The target is a type II toxin-antitoxin system RelE/ParE family toxin from Gammaproteobacteria.

Target sequence: MAKYRVTICRSARKELEQLDPMILERIFPKIEALAENPYPPGCLKIQGQKNLWRIRVGDYRVIYSVSEEEKWVDIIAVRHRSKAYRF

Starting minibinder sequence: QKKVFDKLERFLDRFSGPEYPDPLSQLLLKSFKRLVKRFKKRGSASKKELKALFKFVLEIDKIFEENPPSEKEVKKALKLIEKLLKKVQ

The two are predicted to dock like this:
């Protein structure tokens, strides 16, 4: 049974649309799996942001928010590791 | 690749419940599932075909932001799926 509703915000959807399908093949199953467990091994809570988390998929990071009250995961961004640092 | 096809179907099952009763939009979901089943039976998809499948999933996700979805957008997506169904046979 699915545990959490998973949505993709519009900006994250645009980021996903730009990705190589070989990368999407790896990312999409990880996004779907967040519905059953939004805290998989290797997830990290983003410091200074309420209920923001990220997971790594190869060289990409999937940034998402979790609402335990609503049982809801919202995909906020999908970014390449090299573009995410400040770098 | 077979695992990704199952995941695509499961992702769209979010819109198959009774809260989405619109017949045209349910036809869209059914048509996409038929397309995925053909790829599963074939056992593979080219890079171009995978890109098209992912674009469709994301487009369907966008269409279902409204409930009921836009009839114009559903019909547009149906036409594209039917075109792909002819190619995959």
């Amino acid at each position: 049974m699915a545990k959490y509703r998973v949505t993709i915000c519009r900006s994250a959807r645009k980021e996903l649309e730009q990705l190589d399908p070989m990368i999407l093949e790896r990312i999409f199953p990880k996004i779907e799996a967040l519905a059953e467990n939004p805290y998989p091994p290797g997830c990290l809570k983003i410091q200074g942001q309420k209920n923001l988390w990220r997971i790594r998929v190869g060289d990409y990071r999937v940034i998402y928010s979790v609402s335990e009250e609503e049982k809801w995961v919202d995909i906020i961004a999908v970014r390449h590791r090299s573009k995410a640092y400040r770098f | 690749q077979k695992k990704v096809f199952d995941k695509l179907e499961r992702f769209l099952d979010r819109f198959s419940g009774p809260e989405y009763p619109d017949p045209l939009s349910q036809l869209l979901l059914k048509s996409f599932k038929r397309l995925v089943k053909r790829f599963k039976k074939r056992g593979s998809a080219s890079k171009k075909e995978l890109k098209a499948l992912f674009k469709f999933v994301l487009e369907i996700d966008k269409i279902f932001e409204e409930n009921p979805p836009s009839e114009k957008e559903v019909k547009k997506a149906l036409k594209l799926i039917e075109k792909l169904l002819k190619k995959v046979q």

All structures and binding effects described here are predicted by computation, not measured in a laboratory.

Problem: What does D61T, in the binder's third helix, do to the starting design?

Solution: D61T is inferior by the score. Neither version has a reliably modelled position on the target, so contacts cannot explain the difference. The starting design remains the baseline, the design that receives the next mutations.

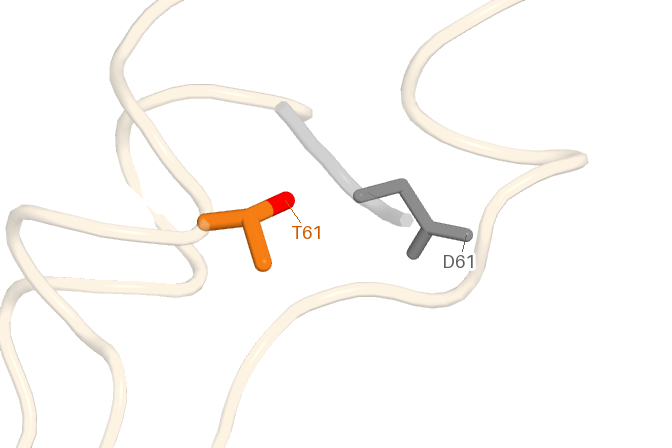
D61T, with the old binder overlaid on the new pose, the old side chain gray and the new one orange; target residues, blue in close-ups, are too distant to appear. Dashes in these pictures mark polar contacts in a single prediction; the description keeps to bonds found in a majority of the models.

Problem: How does L58M+D61N+E65K compare with the baseline?

Solution: Its predicted affinity is lower. The mutations remove two negative charges from helix 3 and add a positive one, but the binding mode stays uncertain and the cause is unknown. None is kept.

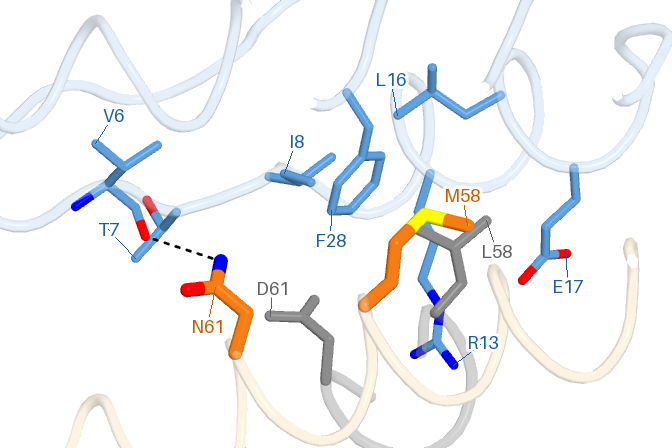
L58M and D61N, with target residues including I8, R13, L16 and E17.

Problem: What happens with L58F+K62F, which puts two aromatic rings on helix 3?

Solution: This mutant underperforms in silico and is dropped. Phenylalanine offers a broad nonpolar surface, but no dependable placement emerges to show what either ring would meet.

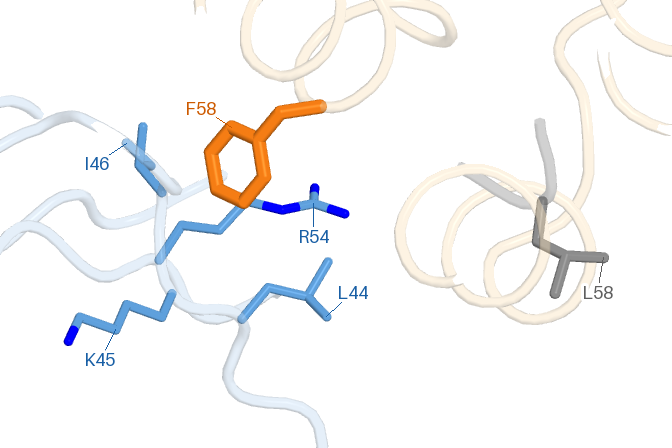
L58F near target L44, K45, I46 and R54, with the old binder overlaid on the new pose.

Problem: What is the effect of K47M+F54Y, also in helix 3?

Solution: The pair is predicted to be harmful. One mutation removes a charge and the other adds a hydroxyl to a ring, but with the complex still unresolved, neither can be linked to a contact. The baseline stands.

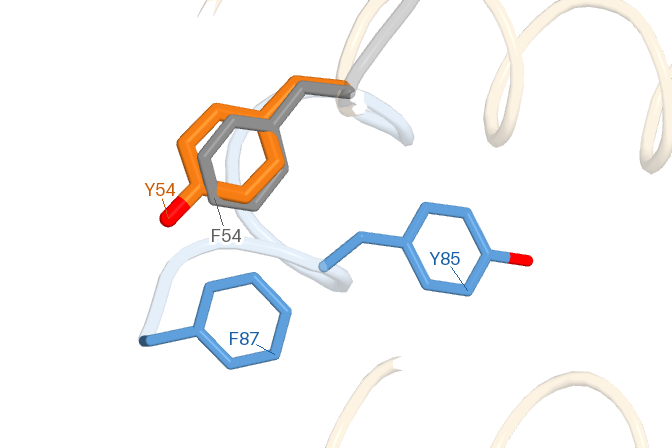
F54Y near target Y85 and F87, with the old binder overlaid on the new pose.

Problem: How does the binder respond to D61L+K62Y?

Solution: It is expected to be a weaker binder. Two charged neighbors in helix 3 become larger, uncharged residues, yet the docking is still too uncertain to interpret. Both mutations are discarded.

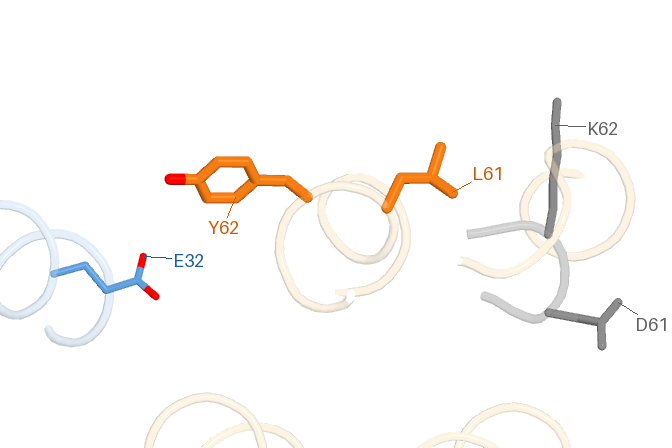
D61L and K62Y with target E32, the old binder overlaid on the new pose.

Problem: What comes of R10N+L58K, which alters helices 1 and 3 together?

Solution: Predicted affinity is lower than the baseline's. The binder loses a positive charge on helix 1 and gains one in place of a leucine on helix 3. Again there is no trustworthy interface to inspect, and the starting sequence is retained.

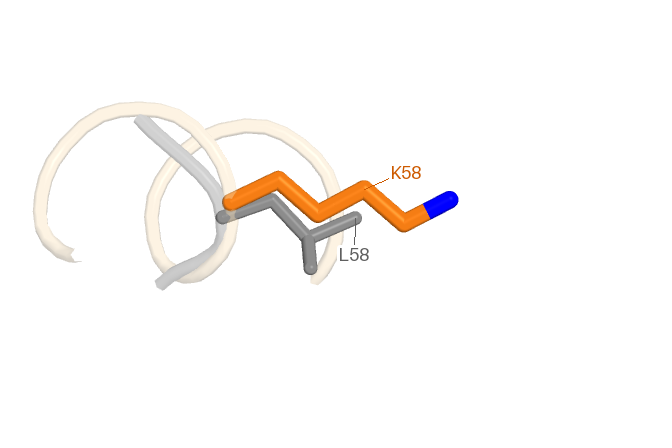
L58K, with the old binder overlaid on the new pose and no target residue close enough to draw.

Problem: How does K7G+R14Q+V57I fare?

Solution: It outperforms the starting design in silico and becomes the baseline. A well-defined complex now appears. In binder helix 1, G7 just grazes target F28 and E32, and Q14 hydrogen-bonds to the backbone of target V6. In helix 3, I57 rests against target F28.

Removing the lysine side chain may let helix 1 approach more closely, while the glutamine amide suits an exposed strand backbone and isoleucine offers more nonpolar surface than valine. Because the three arrive together, their shares of the gain are unknown.

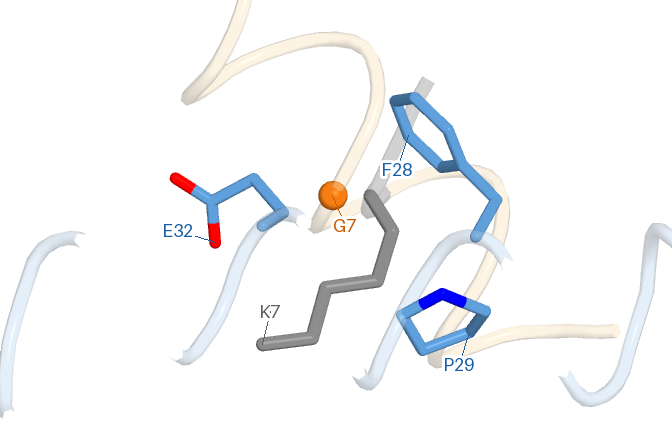
K7G beside target F28, P29 and E32.

Problem: What does F11M do in helix 1?

Solution: Predicted affinity is far lower, and the mutation is rejected. In the baseline, binder F11 lies against target V6 and F28; with methionine, the binder no longer has a clear placement. Both residues are hydrophobic, which suggests that this spot needs the shape and rigidity of an aromatic ring.

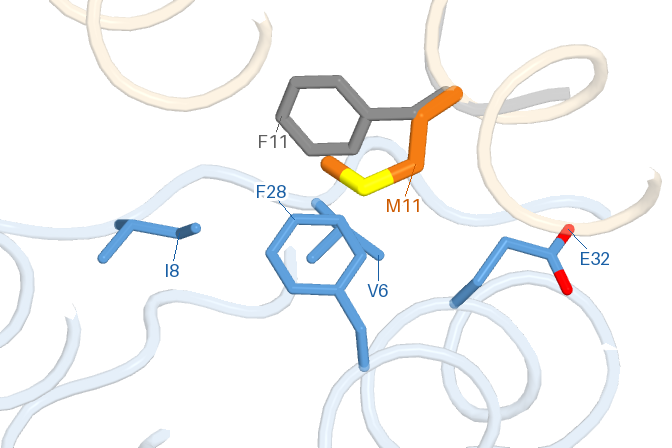
F11M with target V6, I8, F28 and E32.

Problem: What follows from Q1D+R10N+Q14R?

Solution: The mutant is inferior by the score and is set aside. In the baseline, the binder's terminal Q1 touches target E25, binder R10 forms a salt bridge with target E32, and binder Q14 bonds to the backbone of target V6. The mutant's binding mode is uncertain. An aspartate near a glutamate, a lost charge pair and the return of arginine at position 14 could each contribute.

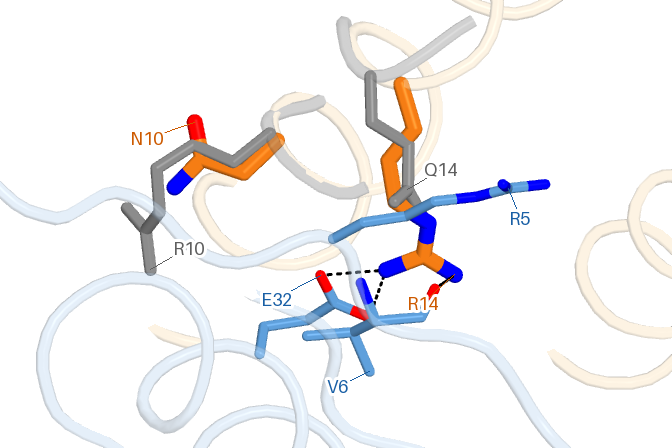
Q14R and R10N with target R5, V6 and E32.

Problem: How does V4N+G7N+Y20E affect the design?

Solution: It is expected to be a much weaker binder, so the baseline is unchanged. Before mutation, binder V4 sits against target E25 and P29, G7 skims target F28 and E32, and the loop residue Y20 hydrogen-bonds to target R5. Afterwards no reliable complex is found. The asparagines may be too polar at position 4 or too large at 7, and glutamate may not reach where tyrosine does, but these effects cannot be separated.

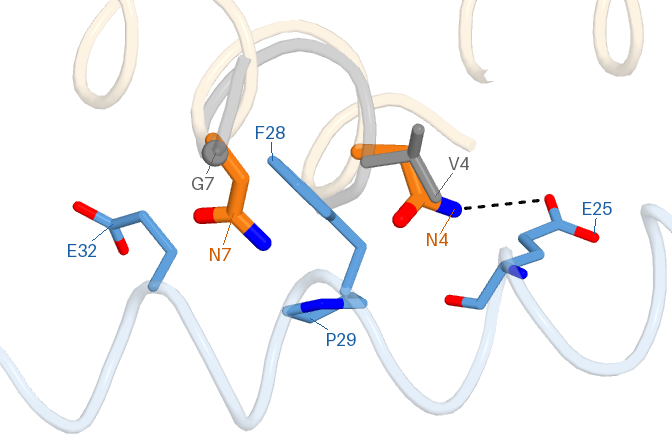
V4N and G7N with target E25, F28, P29 and E32.

Problem: What is the result of E65Q in helix 3?

Solution: E65Q is predicted to be harmless, scoring about level with the baseline, and is not adopted. Binder E65 forms a salt bridge with target R13, whereas Q65 contacts target T7 and hydrogen-bonds to the backbone of target I8. One polar interaction appears to compensate for the other.

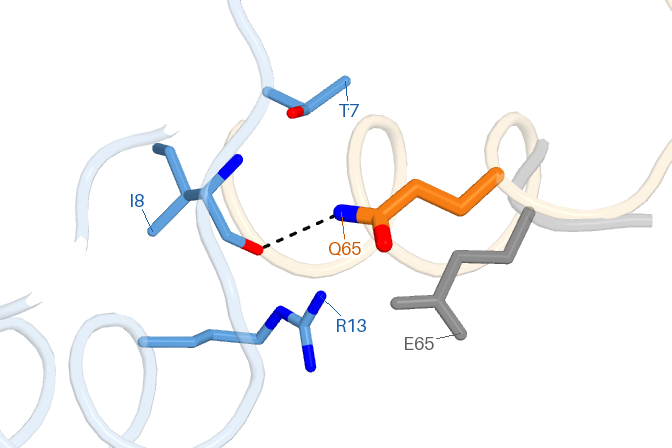
E65Q with target T7, I8 and R13.

Problem: How does F11Y+I57L compare with the baseline?

Solution: It is superior by the score, and both mutations carry forward. Binder Y11 keeps the phenylalanine's contacts with target V6 and F28, reaches target I8, and adds a hydrogen bond to the V6 backbone. Binder L57 meets target F28 just as I57 does. Elsewhere, binder K47 picks up a contact with target M22.

Tyrosine preserves the ring that methionine lacks and adds a hydroxyl, a plausible source of the gain. Leucine is also more comfortable in a helix than isoleucine, however, and neither mutation is tested alone.

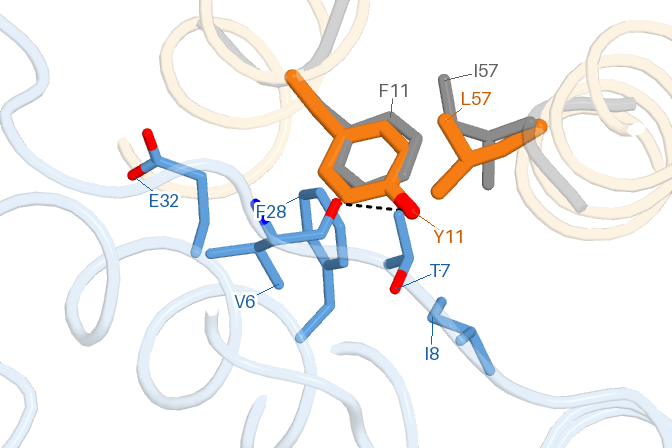
F11Y and I57L with target V6, T7, I8, F28 and E32.

Problem: What happens with F54L in helix 3?

Solution: F54L underperforms by a wide margin in silico and is not kept. Binder F54 spans target L24, E25 and F28, and with leucine the complex becomes ill-defined. The smaller side chain probably cannot cover the same patch or replace the ring-to-ring contact with target F28.

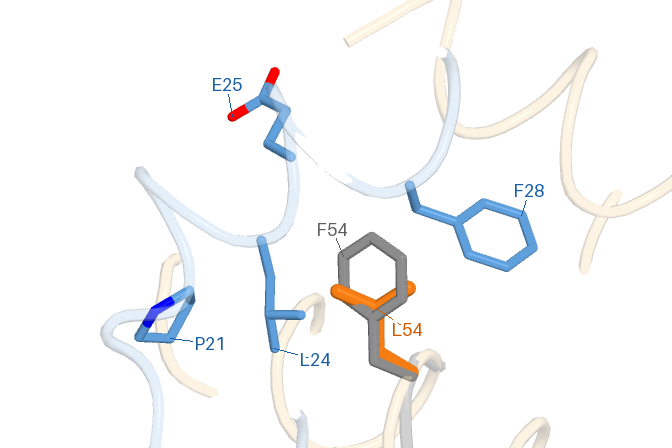
F54L with target P21, L24, E25 and F28.

Problem: What does D61T do on the present baseline?

Solution: Here it is predicted to be very helpful, and the mutant becomes the baseline. Binder D61 forms a salt bridge with target R13, while T61 only brushes target I8 and R13. The contact between binder K47 and target M22 also disappears.

These contacts do not explain so large a gain. Possibly a small neutral residue is easier to accommodate beside target I8 than a charge that must shed water. The same mutation is predicted to harm the starting design, so its value depends on the surrounding sequence.

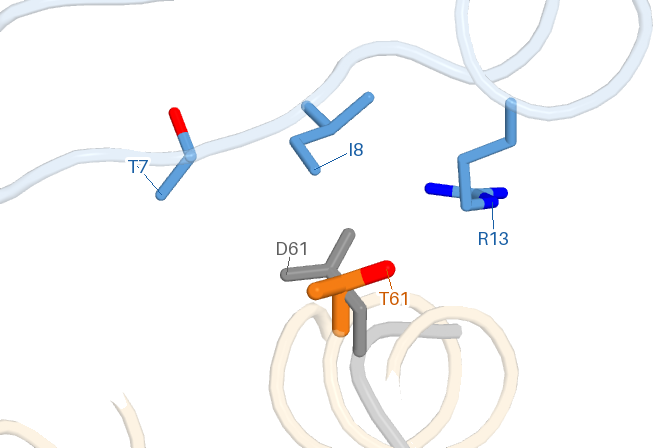
D61T with target T7, I8 and R13.

Problem: How does K47V+L58E fare in helix 3?

Solution: Its predicted affinity is much lower, and the baseline holds. Binder K47 forms a salt bridge with target D20 and leans on P21, while binder L58 nestles against target R13, L16 and E17. The mutant cannot be placed with any certainty. Valine gives up the charge pair, and glutamate would bring a negative charge beside target L16 and E17; either or both may be responsible.

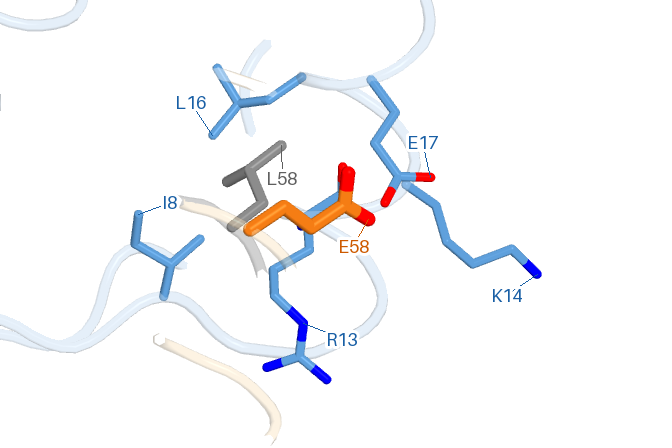
L58E with target I8, R13, K14, L16 and E17, the mutant overlaid on the baseline's pose.

Problem: What is the effect of Q1M+L8M, at the binder's N-terminus and in helix 1?

Solution: The mutant is expected to be a weaker binder and is dropped. Binder Q1 has only a slight contact with target E25, whereas M1 lies against it and hydrogen-bonds to it through its own backbone. Binder M8 touches target F28, as L8 does. The contacts do not account for the loss, and they show that an added hydrogen bond need not raise predicted affinity.

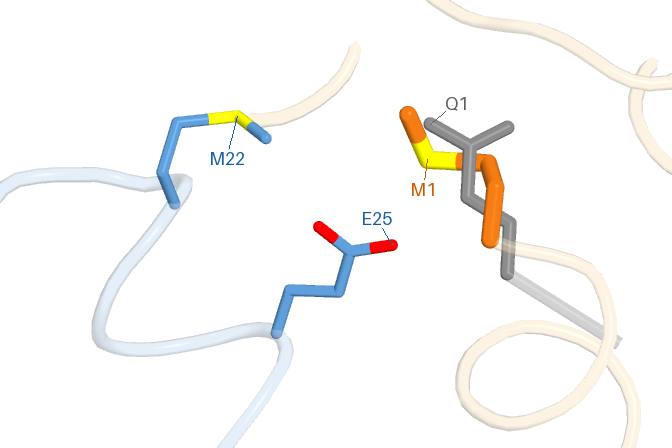
Q1M with target M22 and E25.

The best design overall carries K7G+F11Y+R14Q+V57L+D61T. It is far superior to the starting design by the score, and its interface is modelled with confidence.

Final sequence: QKKVFDGLERYLDQFSGPEYPDPLSQLLLKSFKRLVKRFKKRGSASKKELKALFKFLLEITKIFEENPPSEKEVKKALKLIEKLLKKVQ

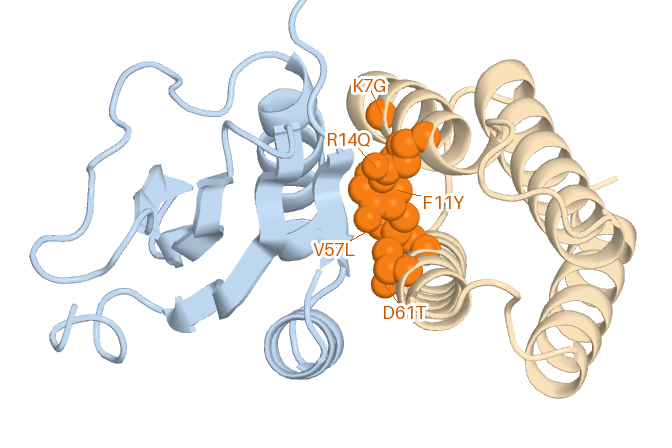
The whole final complex, with the target pale blue, the binder pale orange and the side chains that differ from the start as orange spheres.

The predictions favor a binder that surrounds target F28 with nonpolar side chains, here L8, Y11, F54 and L57. Binder positions 11 and 54 appear to need aromatic rings, since methionine at 11 and leucine at 54 each sharply lower predicted affinity. Binder V4, L50 and L58 extend the packing to target E25, P21 and L16, respectively.

Around this core, the modelled interface uses polar partners. Binder Y11 and Q14 hydrogen-bond to the backbone of target V6, and binder E19 and Y20 engage target R5. Binder R10, K47 and E65 pair with target E32, D20 and R13, respectively, although glutamine serves about equally well at 65.

Once this interface is in place, the predictions prefer threonine to aspartate at binder position 61, even at the cost of a salt bridge. They also favor keeping glycine at 7 and avoiding polar or charged replacements at 4 and 58, though that evidence comes only from combined mutations.